The target is a DUF4369 domain-containing protein.

Target sequence: MTSTLIAIILTFLTLPSIYGQTKATSCDCPKTQYAGTKSDTTFHLSNGKTIVLCGYKNPDSKPATFSEFILAACGQGKIINFWGATLTCRLRVNKDVLLVDNLRNLPTGKGLKYQETVWTTEKIFFSGQKVIREVTVNRQIRKYSQDEIQTVLKMYKTATPGLNDSKMKLANKLFIATISGNKNARQYFKEFKSRFGTLDGAFAEEYHDLTAMLELWDRKE

Starting minibinder: MTYLFAVAYFNKKTGQIRAIRFLAKEPLDGEGIKEVLREYLRNELGIEDYKVVKMRLLAYIED

All structures and binding effects described here are computed, not measured.

## Variant 1: G30→A + E31→K

In the binder's helix, G30 only grazes target D200 and G201, and E31 has no steady contact. The variant behaves as an improved binder in the prediction and becomes the parent, the design that later substitutions build on.

The pose shifts, and the A30 backbone hydrogen-bonds to target D200, while K31 finds no steady partner. Alanine may stabilize the helix, but either substitution could be responsible.

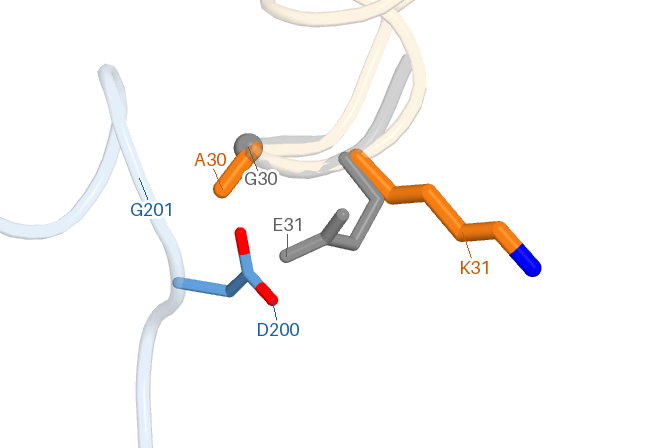
G30→A + E31→K near target D200 and G201, with the old binder overlaid on the new pose (old side chains gray, new orange, target blue). Dashes in these pictures mark polar contacts in a single prediction; a bond that most other predictions lack is treated as absent in the text.

## Variant 2: D29→S + A30→G

Binder loop residue D29 sits near the like-charged target D200, to which the A30 backbone bonds. The pair compromises predicted affinity.

G30 keeps the bond and S29 brushes D200, but binder Y60 stops packing against target E206. Glycine's flexibility may outweigh any relief from charge repulsion.

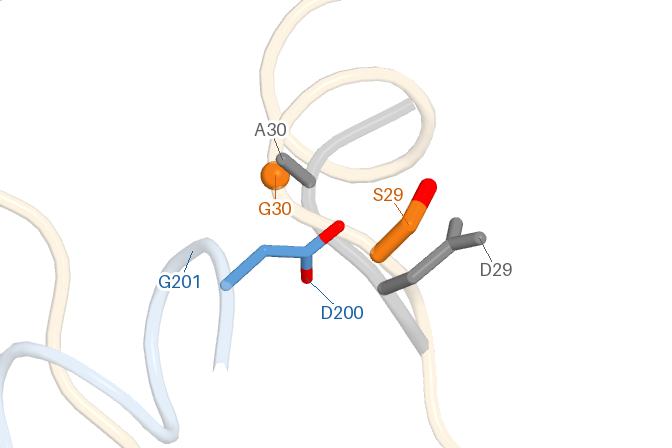
D29→S + A30→G beside target D200 and G201.

## Variant 3: A6→N + A24→W

A6, on the binder's first strand, lightly touches target A85 and T86; A24, on the second, has no steady contact. These substitutions may render the binder far less potent than the parent, according to the prediction.

No reliable pose emerges. One or both sites may lack room for a larger side chain.

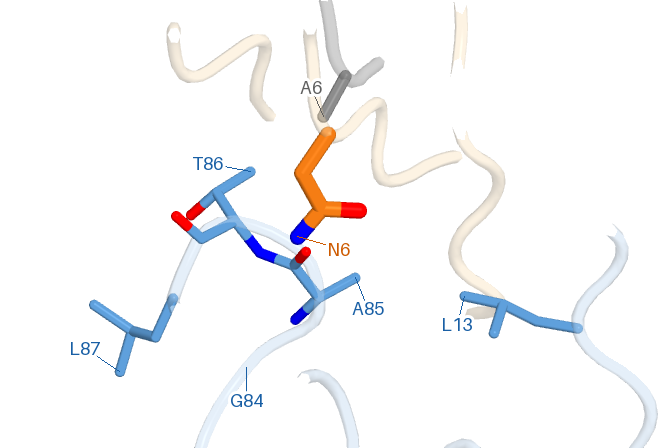
A6→N overlaid on the parent's pose, near target L13, A85 and T86.

## Variant 4: R21→Q + M55→L

Second-strand R21 lies against target T11 and hydrogen-bonds to S67 and T88, while third-strand M55 covers target G201 and A202. The binder carrying this pair is predicted to underperform the parent by a wide margin.

Its placement is uncertain. Glutamine may be too short for arginine's hydrogen bonds, and branched leucine may fit less well than methionine.

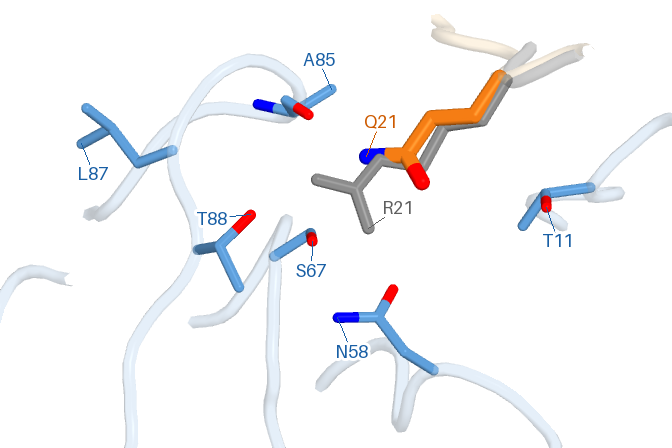
R21→Q overlaid on the parent's pose, near target T11, S67 and T88.

## Variant 5: R56→K

Third-strand R56 contacts target T86, bonds to its backbone, and forms a salt bridge with D209 near the like-charged R104. R56→K likely makes the modelled binder neither tighter nor looser, and is not kept.

Lysine retains the bridge and loses the backbone bond, while it and binder K54 gain contact with target E205. Either positive side chain seems to serve.

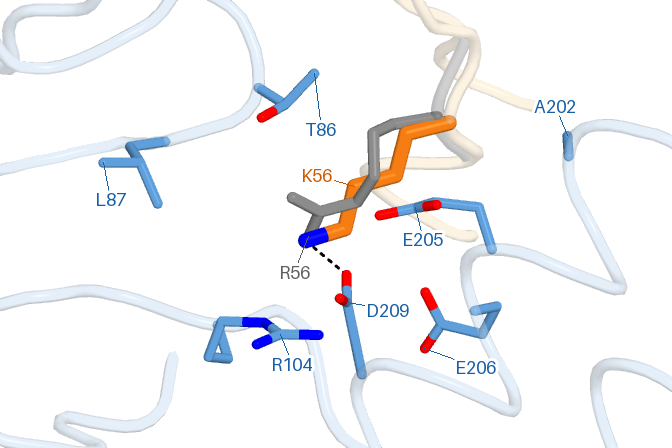
R56→K among target T86, R104, E205 and D209.

## Variant 6: Y60→V

Third-strand Y60 rests against target Y114, K169 and E206, hydrogen-bonding to E206 and, through its own backbone, to N105. With valine here, predicted binding worsens sharply.

No dependable pose remains. Valine suits strands, so the likely problem is the loss of tyrosine's reach and polar tip.

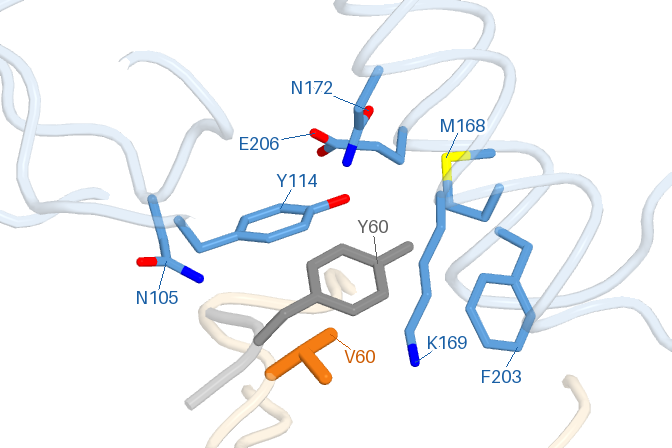
Y60→V with target N105, Y114, K169 and E206.

## Variant 7: A19→M + K54→T + Y60→Q

On the binder's strands, A19 skims target T11, E68 and A85, K54 skims T86 and E205, and Y60 reaches Y114, K169 and E206. The variant behaves as a severely compromised binder in the prediction.

It cannot be placed reliably. Losing tyrosine is a plausible cause, though the other substitutions may contribute.

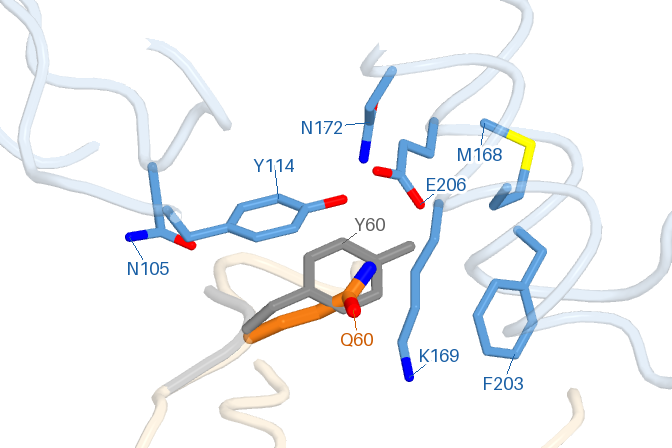
Y60→Q overlaid on the parent's pose, near target Y114, K169 and E206.

## Variant 8: L57→M

Third-strand L57 leans on target F203. The substitution boosts predicted affinity, giving a new parent.

M57 reaches target A202 and E206 as well as F203. Binder Y60 also picks up F203, and binder R18 meets target A35. The longer, flexible side chain probably follows this target helix more closely.

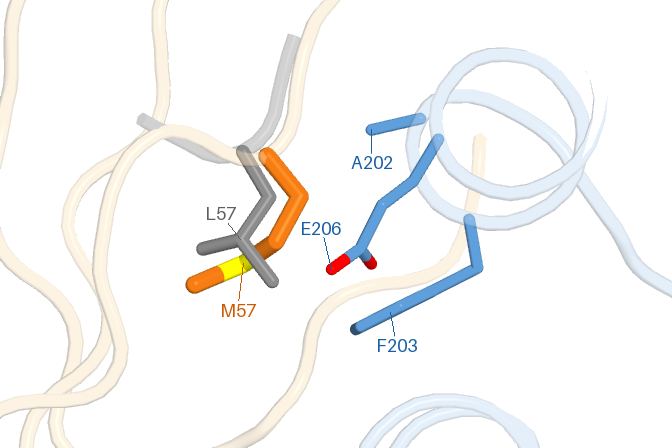
L57→M against target A202, F203 and E206.

## Variant 9: M57→L + Y60→M

Binder M57 and Y60 both touch target F203 and E206. The prediction suggests that this pair renders the binder less potent than the parent.

Both positions lose E206. M60 keeps the backbone bond to target N105 and lies against D165, M168 and K169, but cannot replace the hydroxyl's hydrogen bond. Undoing the previous gain probably costs something too.

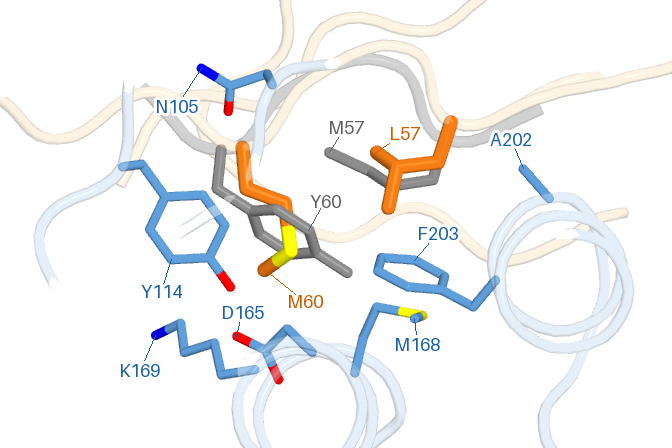
M57→L + Y60→M near target D165, M168, K169 and F203.

## Variant 10: A30→G + R56→K + L58→P

Binder A30 bonds to target D200, R56 pairs with target D209, and both R56 and its strand neighbor L58 touch target T86. The binder carrying all three substitutions falls far below the parent in computed binding.

No convincing pose results. Proline is the main suspect because it disrupts strand hydrogen bonding, but it is not tested alone.

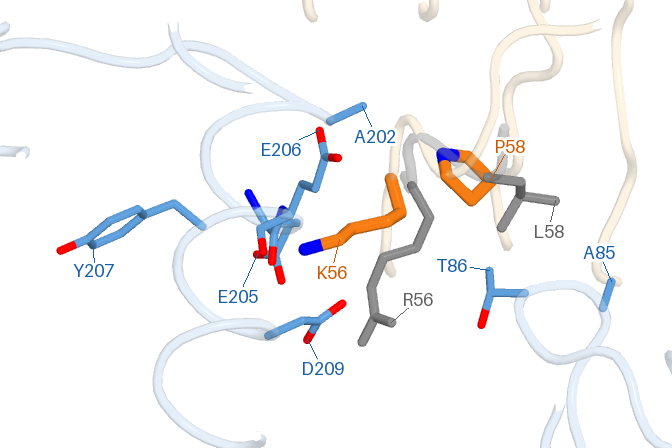
R56→K + L58→P overlaid on the parent's pose, near target T86 and D209.

## Variant 11: L23→K

Second-strand L23 has no consistent target contact in this parent. Lysine is expected to make binding neither tighter nor looser, and is not retained.

K23 also finds no partner, which probably explains the tolerance.

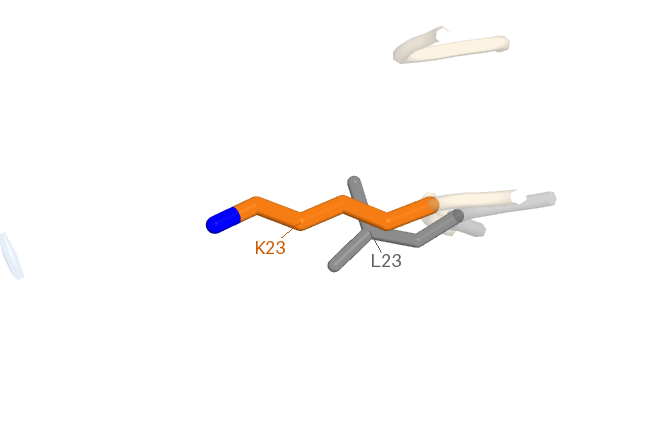
L23→K, with no target residue close enough to draw.

## Variant 12: F5→H + Y60→L

First-strand F5 covers target A202 and F203, while binder Y60 spans target Y114, K169, F203 and E206. With both replaced, computed binding worsens greatly.

The pose is unresolved. Histidine brings polarity to a hydrophobic patch and leucine cannot hydrogen-bond to E206 through its side chain; either could matter.

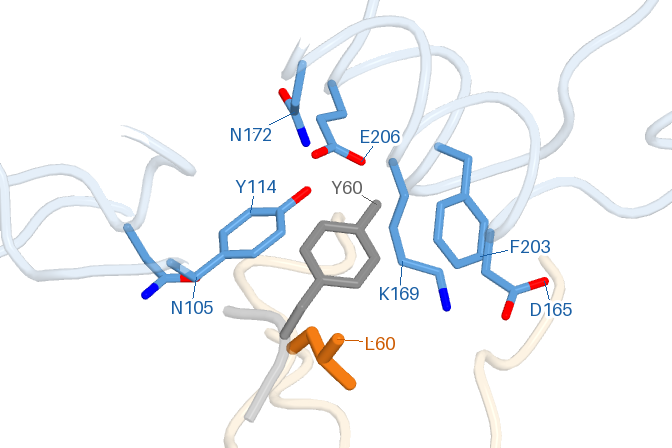
Y60→L overlaid on the parent's pose, near target Y114, K169 and E206.

## Variant 13: R56→K + M57→L + Y60→R

Along the third strand, R56 pairs with target D209, M57 touches target A202, F203 and E206, and Y60 hydrogen-bonds to E206. The variant behaves as a greatly improved binder in the prediction and becomes the parent.

R60 forms salt bridges with both target D165 and E206 while keeping the N105, Y114 and K169 contacts. K56 holds the D209 bridge, L57 touches only F203, and binder M1 and E62 gain target Y114 and K113, respectively.

Arginine's long, positive side chain suits a site between two acids. It is the likeliest contributor, since lysine at 56 was neutral earlier and leucine at 57 trailed methionine, but the gain belongs to the combination.

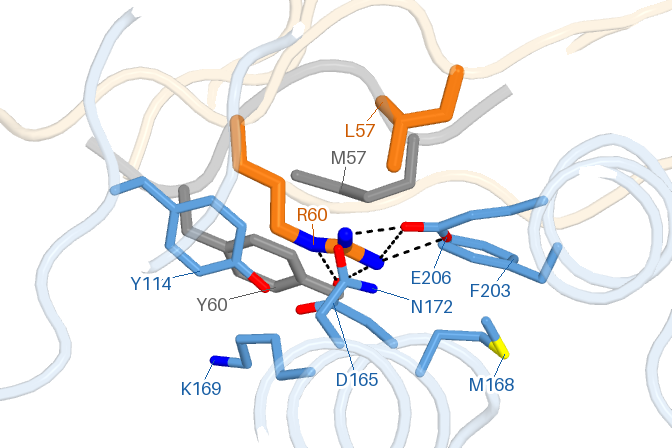
M57→L + Y60→R among target Y114, D165, F203 and E206.

## Variant 14: I20→V + F22→Y + L57→K

Second-strand I20 and F22 touch target I8, with F22 also reaching I6, and binder L57 meets target F203. These substitutions severely compromise predicted affinity.

There is no trustworthy pose. All three reduce hydrophobicity at nonpolar contacts, and a charge against F203 may be especially costly.

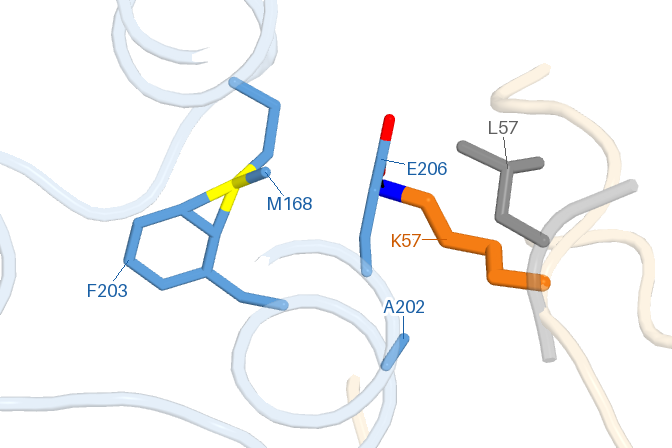
L57→K near target M168, A202, F203 and E206.

## Variant 15: L4→F + L28→Y + K54→R

First-strand L4 has no steady contact, loop residue L28 grazes target F203, and binder K54 grazes target E205. The trio is predicted to render the binder much less potent than the parent.

R54 gains target T86 and a salt bridge to E205, but the pose shifts: binder F5 loses target A202, and R21 loses its bond to target S67. F4 and Y28 make no steady target contact, so their bulk may instead disturb the binder's own packing.

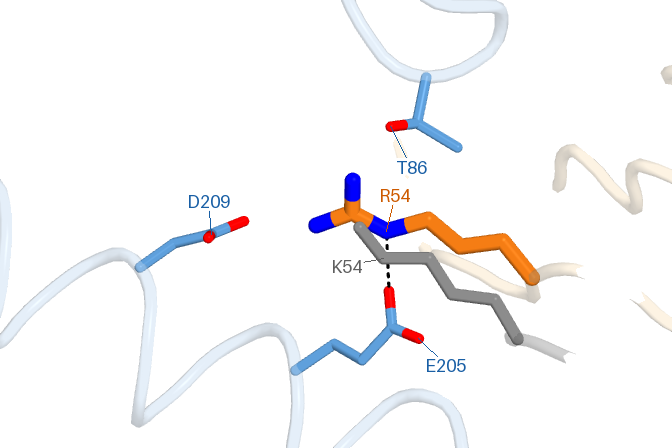
K54→R beside target T86, E205 and D209.

## Variant 16: F22→V + R60→Y

Binder F22 covers target I6 and I8, and R60 bridges target D165 and E206. The binder carrying this pair greatly underperforms the parent in modelled binding.

V22 only brushes target I6, A7 and I9, and Y60 offers a hydrogen bond to E206 in place of the salt bridges. Lost hydrophobic packing and lost charge pairing probably both count.

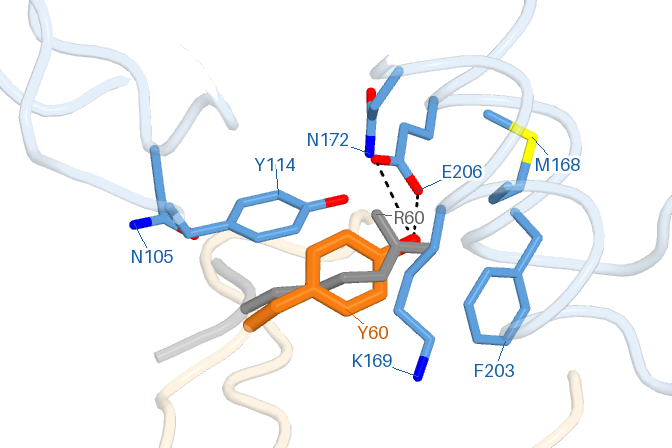
R60→Y with target Y114, K169, F203 and E206.

## Variant 17: Y40→H

Y40, in the binder's helix, rests on target I8 and L10. Histidine likely leaves predicted binding neither tighter nor looser, so the parent stays.

H40 keeps both contacts, suggesting that a smaller ring suffices.

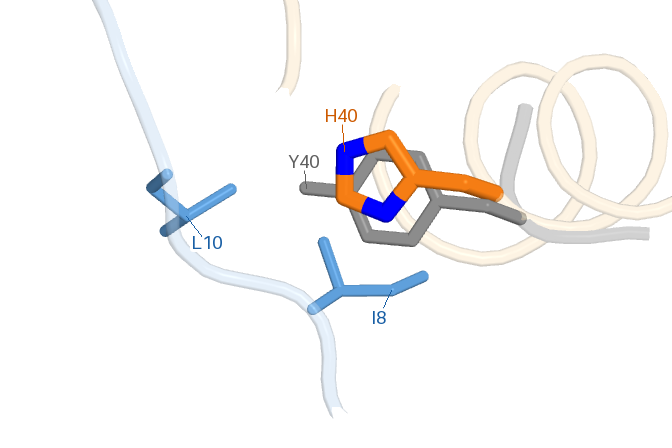
Y40→H against target I8 and L10.

## What the target favors

The best design is variant 13, predicted to bind far better than the start. It carries G30→A + E31→K + R56→K + Y60→R.

Final sequence: MTYLFAVAYFNKKTGQIRAIRFLAKEPLDAKGIKEVLREYLRNELGIEDYKVVKMKLLARIED

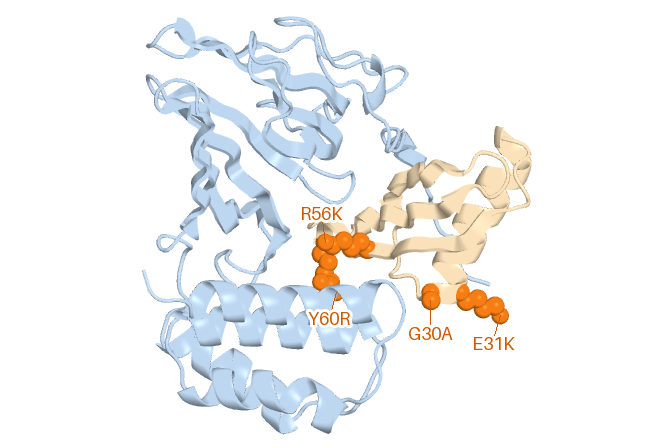
The final complex, with the target pale blue, the binder pale orange and side chains that differ from the start as orange spheres.

The predictions favor a binder whose third strand presents positive charge to the target's acids: arginine at 60 between D165 and E206, and lysine or arginine at 56 facing D209. Beside these, hydrophobic binder residues at 5, 55 and 57 cover target G201 to F203.

The binder's second strand pairs with the backbone of target A7 and I9. There the favored design keeps I20 and F22 against the target's isoleucines, and R21 for hydrogen bonds to target N58 and S67. In the binder's helix, A30 with K31 is favored, and either tyrosine or histidine serves at 40.

The predictions disfavor valine at 60. With less certainty, because these came in combinations, they also disfavor leucine, methionine or glutamine there, proline in the third strand, smaller or more polar residues at the hydrophobic contacts, and added bulk at positions that hardly reach the target.